The target is a CYTH domain-containing protein from Treponema, possibly a single domain of it.

Target sequence: MTEIEIKARVKDRAGLEERLNEIATFTMQVFRDDTYYGLTKETRCKLRVRRETLLTGGGEEKKTLLTYKRKEMRTLPDGSSSEVNDEKETAIQDADVLEAFLKDSGFLVTLKKHKDVKDWELCVKKESFPKEAEIGQDLTATFELCNVPPLGDFLEIEILSPVDNPCAIEAIQKKLHELLALVGIGEDQIENRYYSELLRAYGNQFA

Starting nanobody (VHH), numbered sequentially along the chain: EVQLVESGGGLVQAGGSLRLSCVASGIDLSKNIMAWYRQPPGNERDWVATIFKTLKVYADSVKGRFTVSRDNAKNTLYLQMNSLEPEDTATYYCWDFYYDIWGQGTLVTVSS

Here is the predicted structure of the unmutated complex.
Amino acid sequence: MTEIEIKARVKDRAGLEERLNEIATFTMQVFRDDTYYGLTKETRCKLRVRRETLLTGGGEEKKTLLTYKRKEMRTLPDGSSSEVNDEKETAIQDADVLEAFLKDSGFLVTLKKHKDVKDWELCVKKESFPKEAEIGQDLTATFELCNVPPLGDFLEIEILSPVDNPCAIEAIQKKLHELLALVGIGEDQIENRYYSELLRAYGNQFA
Amino acid sequence: EVQLVESGGGLVQAGGSLRLSCVASGIDLSKNIMAWYRQPPGNERDWVATIFKTLKVYADSVKGRFTVSRDNAKNTLYLQMNSLEPEDTATYYCWDFYYDIWGQGTLVTVSS
């Protein structure tokens, strides 16, 4: 499955939430507290401890995930090189023990990020894609309404594709832009920078 | 077969009004996400308005001037355009999100 996504800044969160409740189906609310670790100077490893709190109808459900991102360079069939990012993720029971070990071993916190997330889903019919895309099944668009202190509110829209040919990617990218428009988000609100870049520009402190 | 047929375009003076119609066959408009788009001469198509159930959303450029509505008994989508400006000159299309079906369009020309 290939993840294709778009992100936009949100000016009127309450109005957007009302529109999403009408056009799509609410699925969950989750809080994410991320702590990123790295060694000084010489690390190429990106390590993240994520503490999630999923809100359920009768309470909350907590889990902790260890994520590490590995950058690989691959030789393509035509002899050129391509950068590939490989993410490995596992659930862990006791992040306090792991974090104590990391700090004692000389790892430093490189970024902290908090994200309040609400999700909605909308069916995207296979008939809405060109035949050349070879999308043979209905897809799901996931709307994520996020608050990322101190940056504010964002809407992320994601579609997971079973195919990755260029026509499918282009068709899904067009669909993502249509979905932004349908809920009243302008093209001038699109944000192409990662949250990490935005947080660094805002002067994020490790606190 | 799903078909969308727009009508109601024409020449109108600035400050005037027009009502566009989109008659659908082969789909039930009351259950679909529908939109109006417009394509100004020599430009890309721009989103104008969305309608789904009671939800109506408008592009900033047309808010307060345009109103989208539908008549479920006639399976017809409407766009009421008031206080028209030369910048509203375009071919107007109705569009169905679920099937990605476009009408043939109806030309609106707003003279100064």

All structures and outcomes here come from computational prediction rather than measurement, so real binding may differ.

Round 1. Is V57T/W95Y predicted to weaken or strengthen the nanobody's grip on the target?

Result: It weakens the modelled grip greatly, so the starting design remains the baseline. Binder V57, in CDR2, rests against target R19, while W95, in CDR3, lies on target E178 and L182. Both replacements add a hydroxyl, and tyrosine has a smaller ring system. The variant has no reliable pose, so its contacts cannot explain the loss.

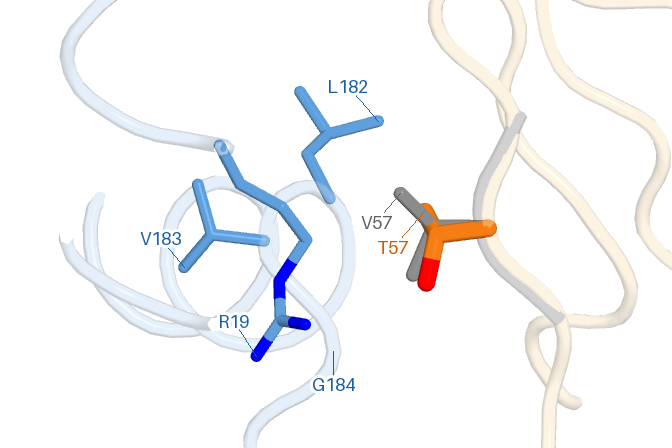
V57T overlaid on the baseline pose near target R19, L182 and G184, with the old side chain gray, the new one orange and target residues blue. These views use one predicted model apiece and draw its polar contacts as dashes; some don't hold up in repeat predictions, and the text doesn't count them.

Round 2. What's the verdict on L55V/F97H?

Result: Unfavourable, with much weaker predicted binding. Binder L55, in CDR2, touches target R19 and E22, and F97, in CDR3, sits among target L122, K175, L179 and L182. No dependable complex emerges. Polar histidine may suit that largely hydrophobic patch poorly, though the two changes cannot be separated here.

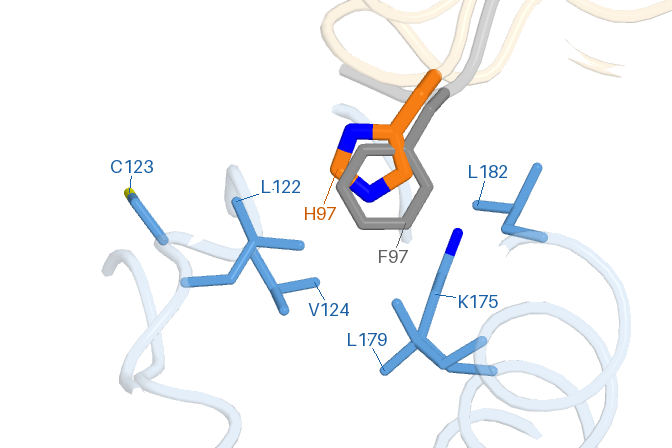
F97H overlaid on the baseline pose, with target L122, K175, L179 and L182.

Round 3. Does Y98R/Y99E improve predicted binding, or is it a liability?

Result: It's a serious liability, and the model cannot place the binder with confidence. These CDR3 tyrosines lie against target K125 and E127, respectively. Each replacement would bring a like charge to its neighbour, arginine to lysine and glutamate to glutamate, so repulsion is a plausible cause.

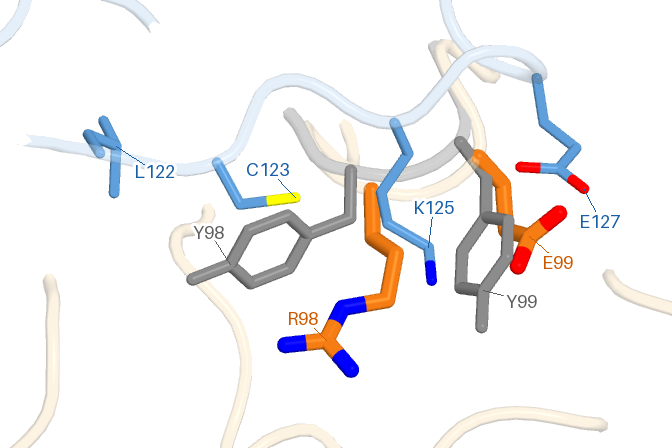
Y98R/Y99E overlaid on the baseline pose, beside target K125 and E127.

Round 4. Is the W95Y/Y98D variant expected to bind less well than the baseline?

Result: No, it is expected to bind better, and it becomes the baseline. Binder Y95 gives up tryptophan's contact with target L182 but hydrogen-bonds to K175 and E178, a charged pair suited to its hydroxyl. Binder D98 still touches target K125, now with a complementary charge, though no salt bridge appears there.

Nearby, binder D100 gains a salt bridge to target K175, and binder F97 trades target L122 for E178. The added polar bonds probably help, but the credit belongs to both changes together.

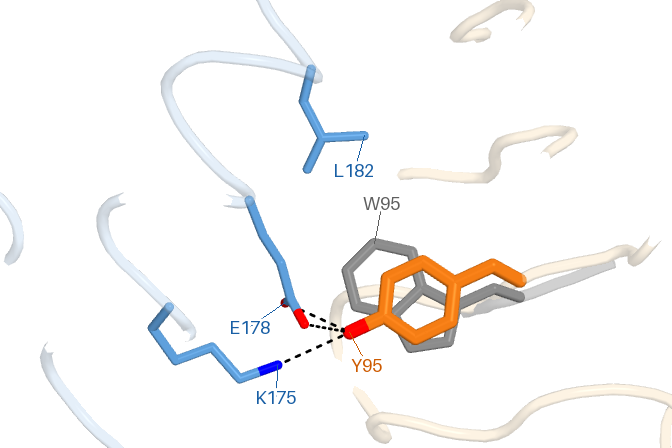
W95Y with target K175, E178 and L182.

Round 5. Could you tell me whether I33F/V57Y weakens or strengthens the predicted grip?

Result: It weakens it sharply. Binder I33, in CDR1, nestles against target I23 and L182, and binder V57 meets target R19. Two aromatic rings may be too bulky for sites that held compact, branched side chains, although there is no trustworthy pose to confirm crowding.

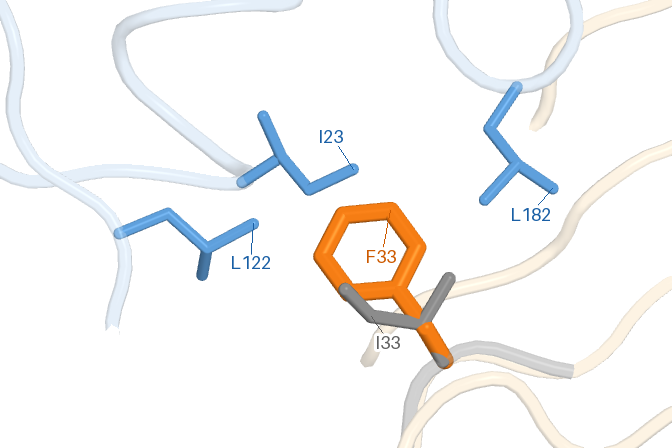
I33F overlaid on the baseline pose, among target I23, L122 and L182.

Round 6. How does D100E fare?

Result: Very unfavourably, with far weaker computed binding and an uncertain pose. Binder D100, in CDR3, touches target S128 and forms a salt bridge with K175, while lying close to the like-charged E178. Glutamate keeps the charge but adds a methylene. The extra reach may misalign the bridge or push the carboxylate toward E178, suggesting that charge alone is not enough.

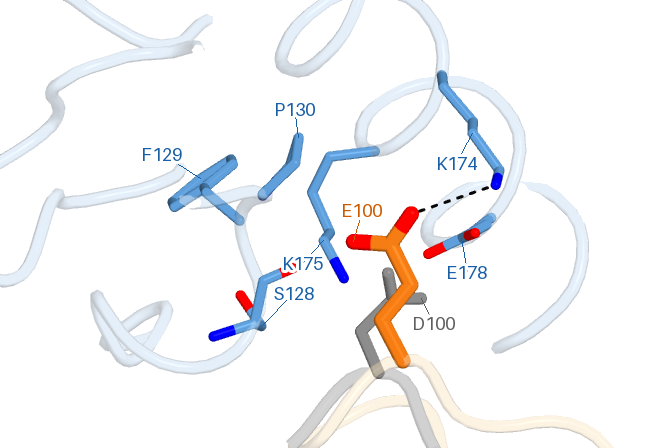
D100E with target S128, K174, K175 and E178.

Round 7. Is I33W a help to modelled binding, or a liability?

Result: It's a major liability, leaving no convincing complex. This time the change at binder position 33 stands alone. Tryptophan is hydrophobic, as target I23 and L182 are, but its broad, rigid rings probably cannot reproduce isoleucine's fit against them.

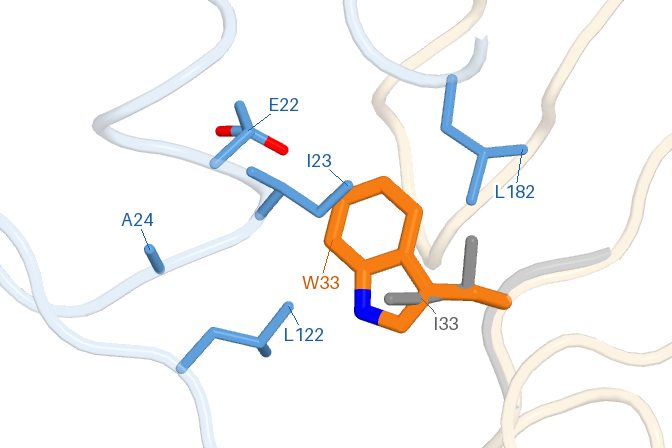
I33W overlaid on the baseline pose, near target E22, I23, L122 and L182.

Round 8. Does the D98T/D100V variant bind less well than the baseline in the prediction?

Result: Yes, far less well, and its placement is unresolved. Binder D98 lies against target K125, and binder D100 pairs with target K175. Removing both negative charges beside these lysines may be the problem, and valine cannot form a salt bridge at all.

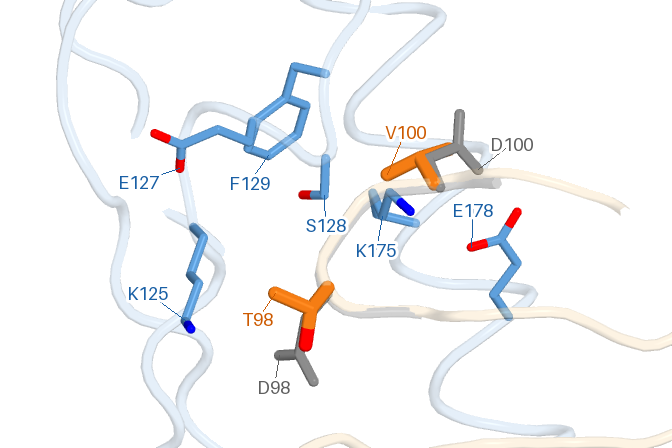
D98T/D100V overlaid on the baseline pose, with target K125, S128, K175 and E178.

Round 9. Should we expect I33V/D98R to loosen or tighten the grip?

Result: The predicted grip is much looser, with no settled pose. Valine shortens the binder side chain that reaches target I23 and L182, which could leave a gap. Arginine again puts a positive charge next to target K125, as in round 3. Either change, or both, could be responsible.

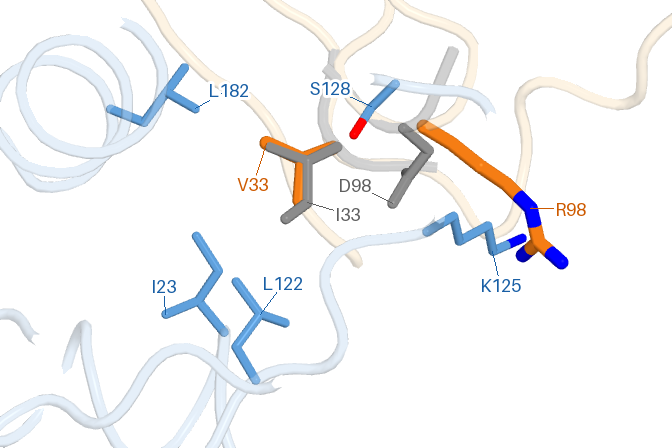
I33V/D98R overlaid on the baseline pose, near target I23, K125 and L182.

Round 10. What's the verdict on N32T/Y99P?

Result: Unfavourable, with a large drop in expected binding and no reliable arrangement of the two proteins. Binder N32, in CDR1, only grazes target K125, whereas binder Y99 rests on target E127. Proline removes the aromatic ring and constrains the backbone, so it may distort CDR3, but its effect is not isolated.

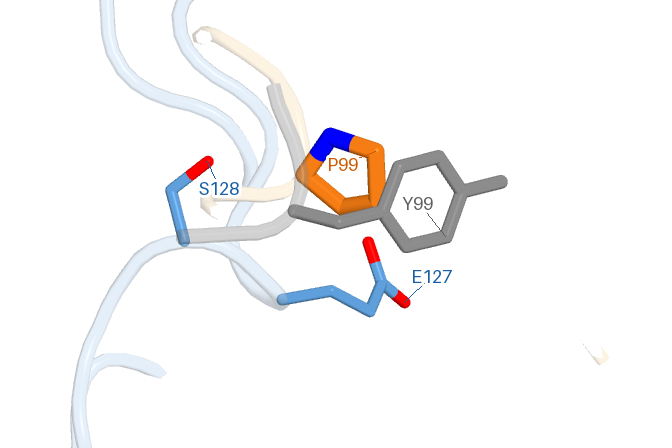
Y99P beside target E127 and S128.

Round 11. Does F97Y/Y99S improve computed binding, or is it a liability?

Result: It's a severe liability, and the docking becomes uncertain. Binder F97 now contacts target V124, K175, E178, L179 and L182. An added hydroxyl might be awkward to bury there, while serine at binder position 99 would offer target E127 much less surface. Neither explanation is tested separately.

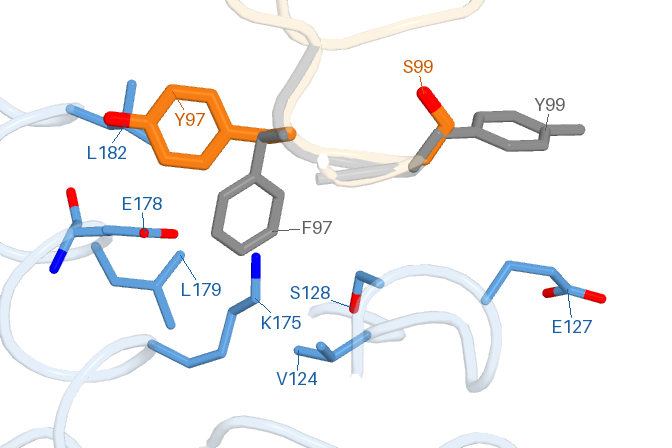
F97Y/Y99S overlaid on the baseline pose, with target V124, E127, L179 and L182.

Round 12. Is the T54S/L55V variant predicted to bind less well than the baseline?

Result: No, it binds better in the model, and both CDR2 changes carry forward. Binder S54 keeps threonine's hydrogen bond to target E22, and binder V55 touches the same helical target residues as leucine: R19, E22 and I23. Elsewhere, binder T50 loses its contact with target L182. Smaller side chains may sit more comfortably against this helix, but the contacts do not explain the gain.

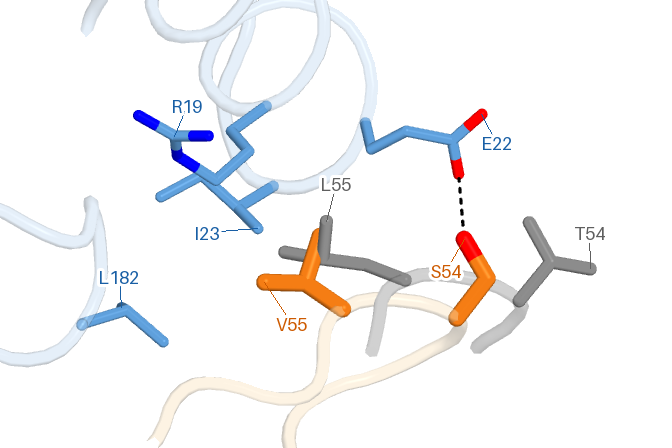
T54S/L55V with target R19, E22 and I23.

Round 13. Does Y95H/D98G weaken or strengthen the modelled grip?

Result: It weakens it drastically, and no credible pose remains. Binder Y95 hydrogen-bonds to target K175 and E178, which the shorter histidine may be unable to reach. Binder D98 now makes a backbone-to-backbone hydrogen bond with target S128. Glycine could in principle keep that bond, but its flexibility may unsettle the loop.

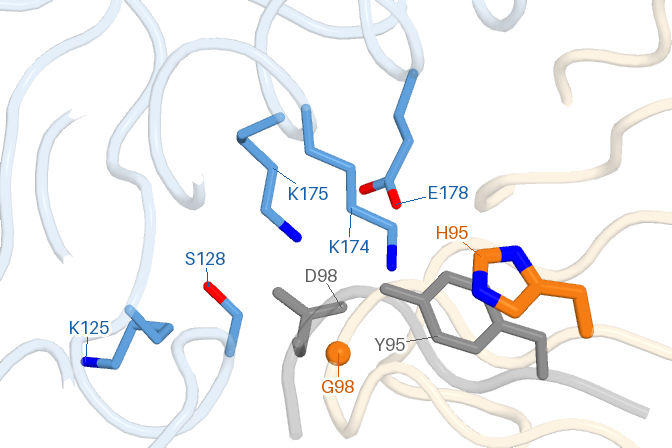
Y95H/D98G with target K125, S128, K175 and E178.

Round 14. What's the verdict on V57T alone?

Result: Favourable: predicted binding improves, and the change joins the baseline. Binder V57 by now lies against target L182 and G184, at the end of a helix. Threonine keeps those contacts, adds V183, and hydrogen-bonds to the backbone of A181 and L182. Binder T50 also regains target L182, although framework residue D60 comes near the like-charged target D188.

Threonine has valine's shape plus a hydroxyl, which probably satisfies exposed backbone groups at the helix end. The same change was part of the failed pair in round 1, so its value appears to depend on the surrounding design.

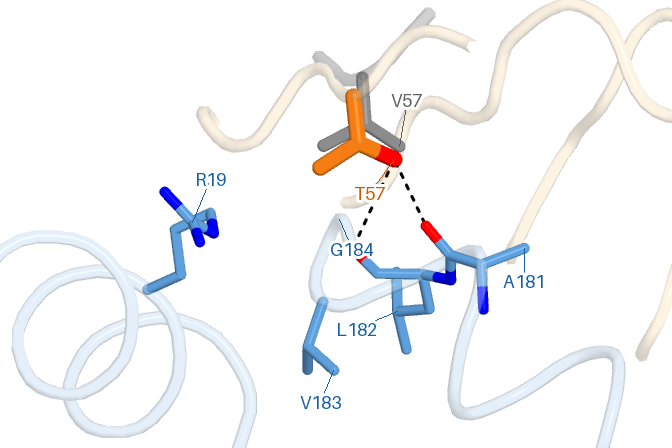
V57T with target A181, L182, V183 and G184.

Round 15. Does Y99H improve predicted binding, or is it a liability?

Result: Neither; it's essentially neutral, and the baseline keeps tyrosine. Binder Y99 leans on target E127, whereas histidine only brushes E127 and S128. Close packing here therefore seems dispensable, at least when a ring remains.

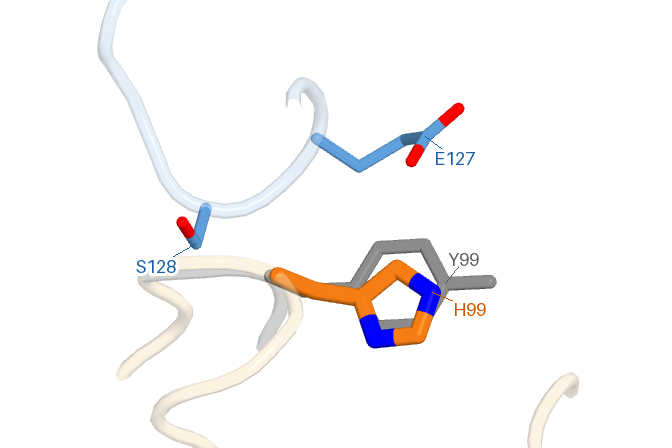
Y99H beside target E127 and S128.

Round 16. Is the V55I/F97L variant expected to bind less well than the baseline?

Result: Yes, less well, so it is set aside. Binder I55 retains valine's contacts with target R19, E22 and I23. Binder L97 keeps the backbone hydrogen bond to target K175 and still touches K175 and E178, but loses phenylalanine's contacts with V124 and L179. Binder Y95 also loses its hydrogen bond to target K175. The poorer hydrophobic filling at position 97 is the likelier cause, though it is not isolated.

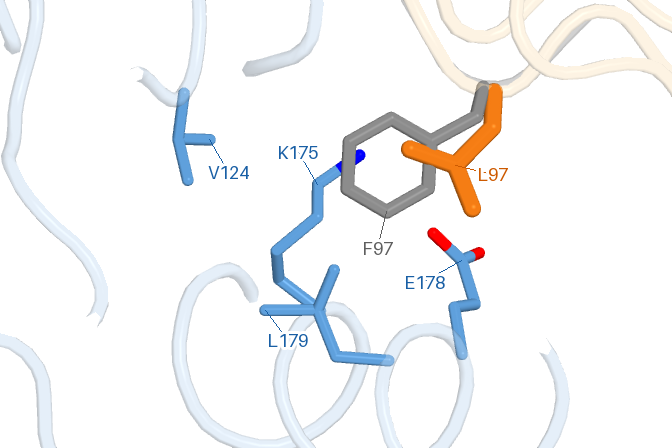
F97L with target V124, K175, E178 and L179.

The best design overall is the one from round 14, carrying T54S/L55V/V57T/W95Y/Y98D. It is predicted to bind far better than the starting nanobody, with a confidently modelled interface.

Final sequence: EVQLVESGGGLVQAGGSLRLSCVASGIDLSKNIMAWYRQPPGNERDWVATIFKSVKTYADSVKGRFTVSRDNAKNTLYLQMNSLEPEDTATYYCYDFDYDIWGQGTLVTVSS

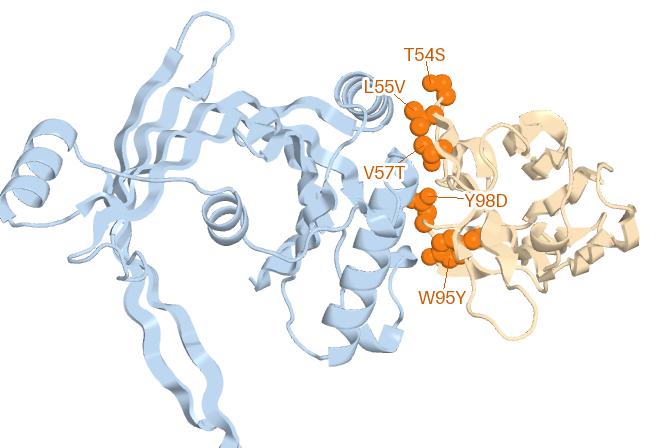
The whole final complex, with the target pale blue, the binder pale orange and side chains that differ from the start as orange spheres.

What does this target want from a binder? The predictions favour close hydrophobic packing with well-placed polar bonds, chiefly along the target helix bearing K175, E178 and L182. Binder I33, T50 and F52 gather around target L182, and F97 supplies a nonpolar ring against target V124 and L179. Binder Y95 hydrogen-bonds to target K175 and E178, while the short, acidic D100 forms salt bridges with target K174 and K175.

In CDR2 the predictions favour small side chains: serine at 54 to bond with target E22, valine at 55 against the same helix, and threonine at 57 to engage the backbone of target A181 and L182. In CDR3, aspartate is accommodated at 98, where the backbone bonds to target S128, and either tyrosine or histidine serves at 99.

The predictions argue most directly against tryptophan at binder position 33 and glutamate at 100. Evidence from paired changes also cautions against replacing F97 or placing like charges beside target K125 and E127.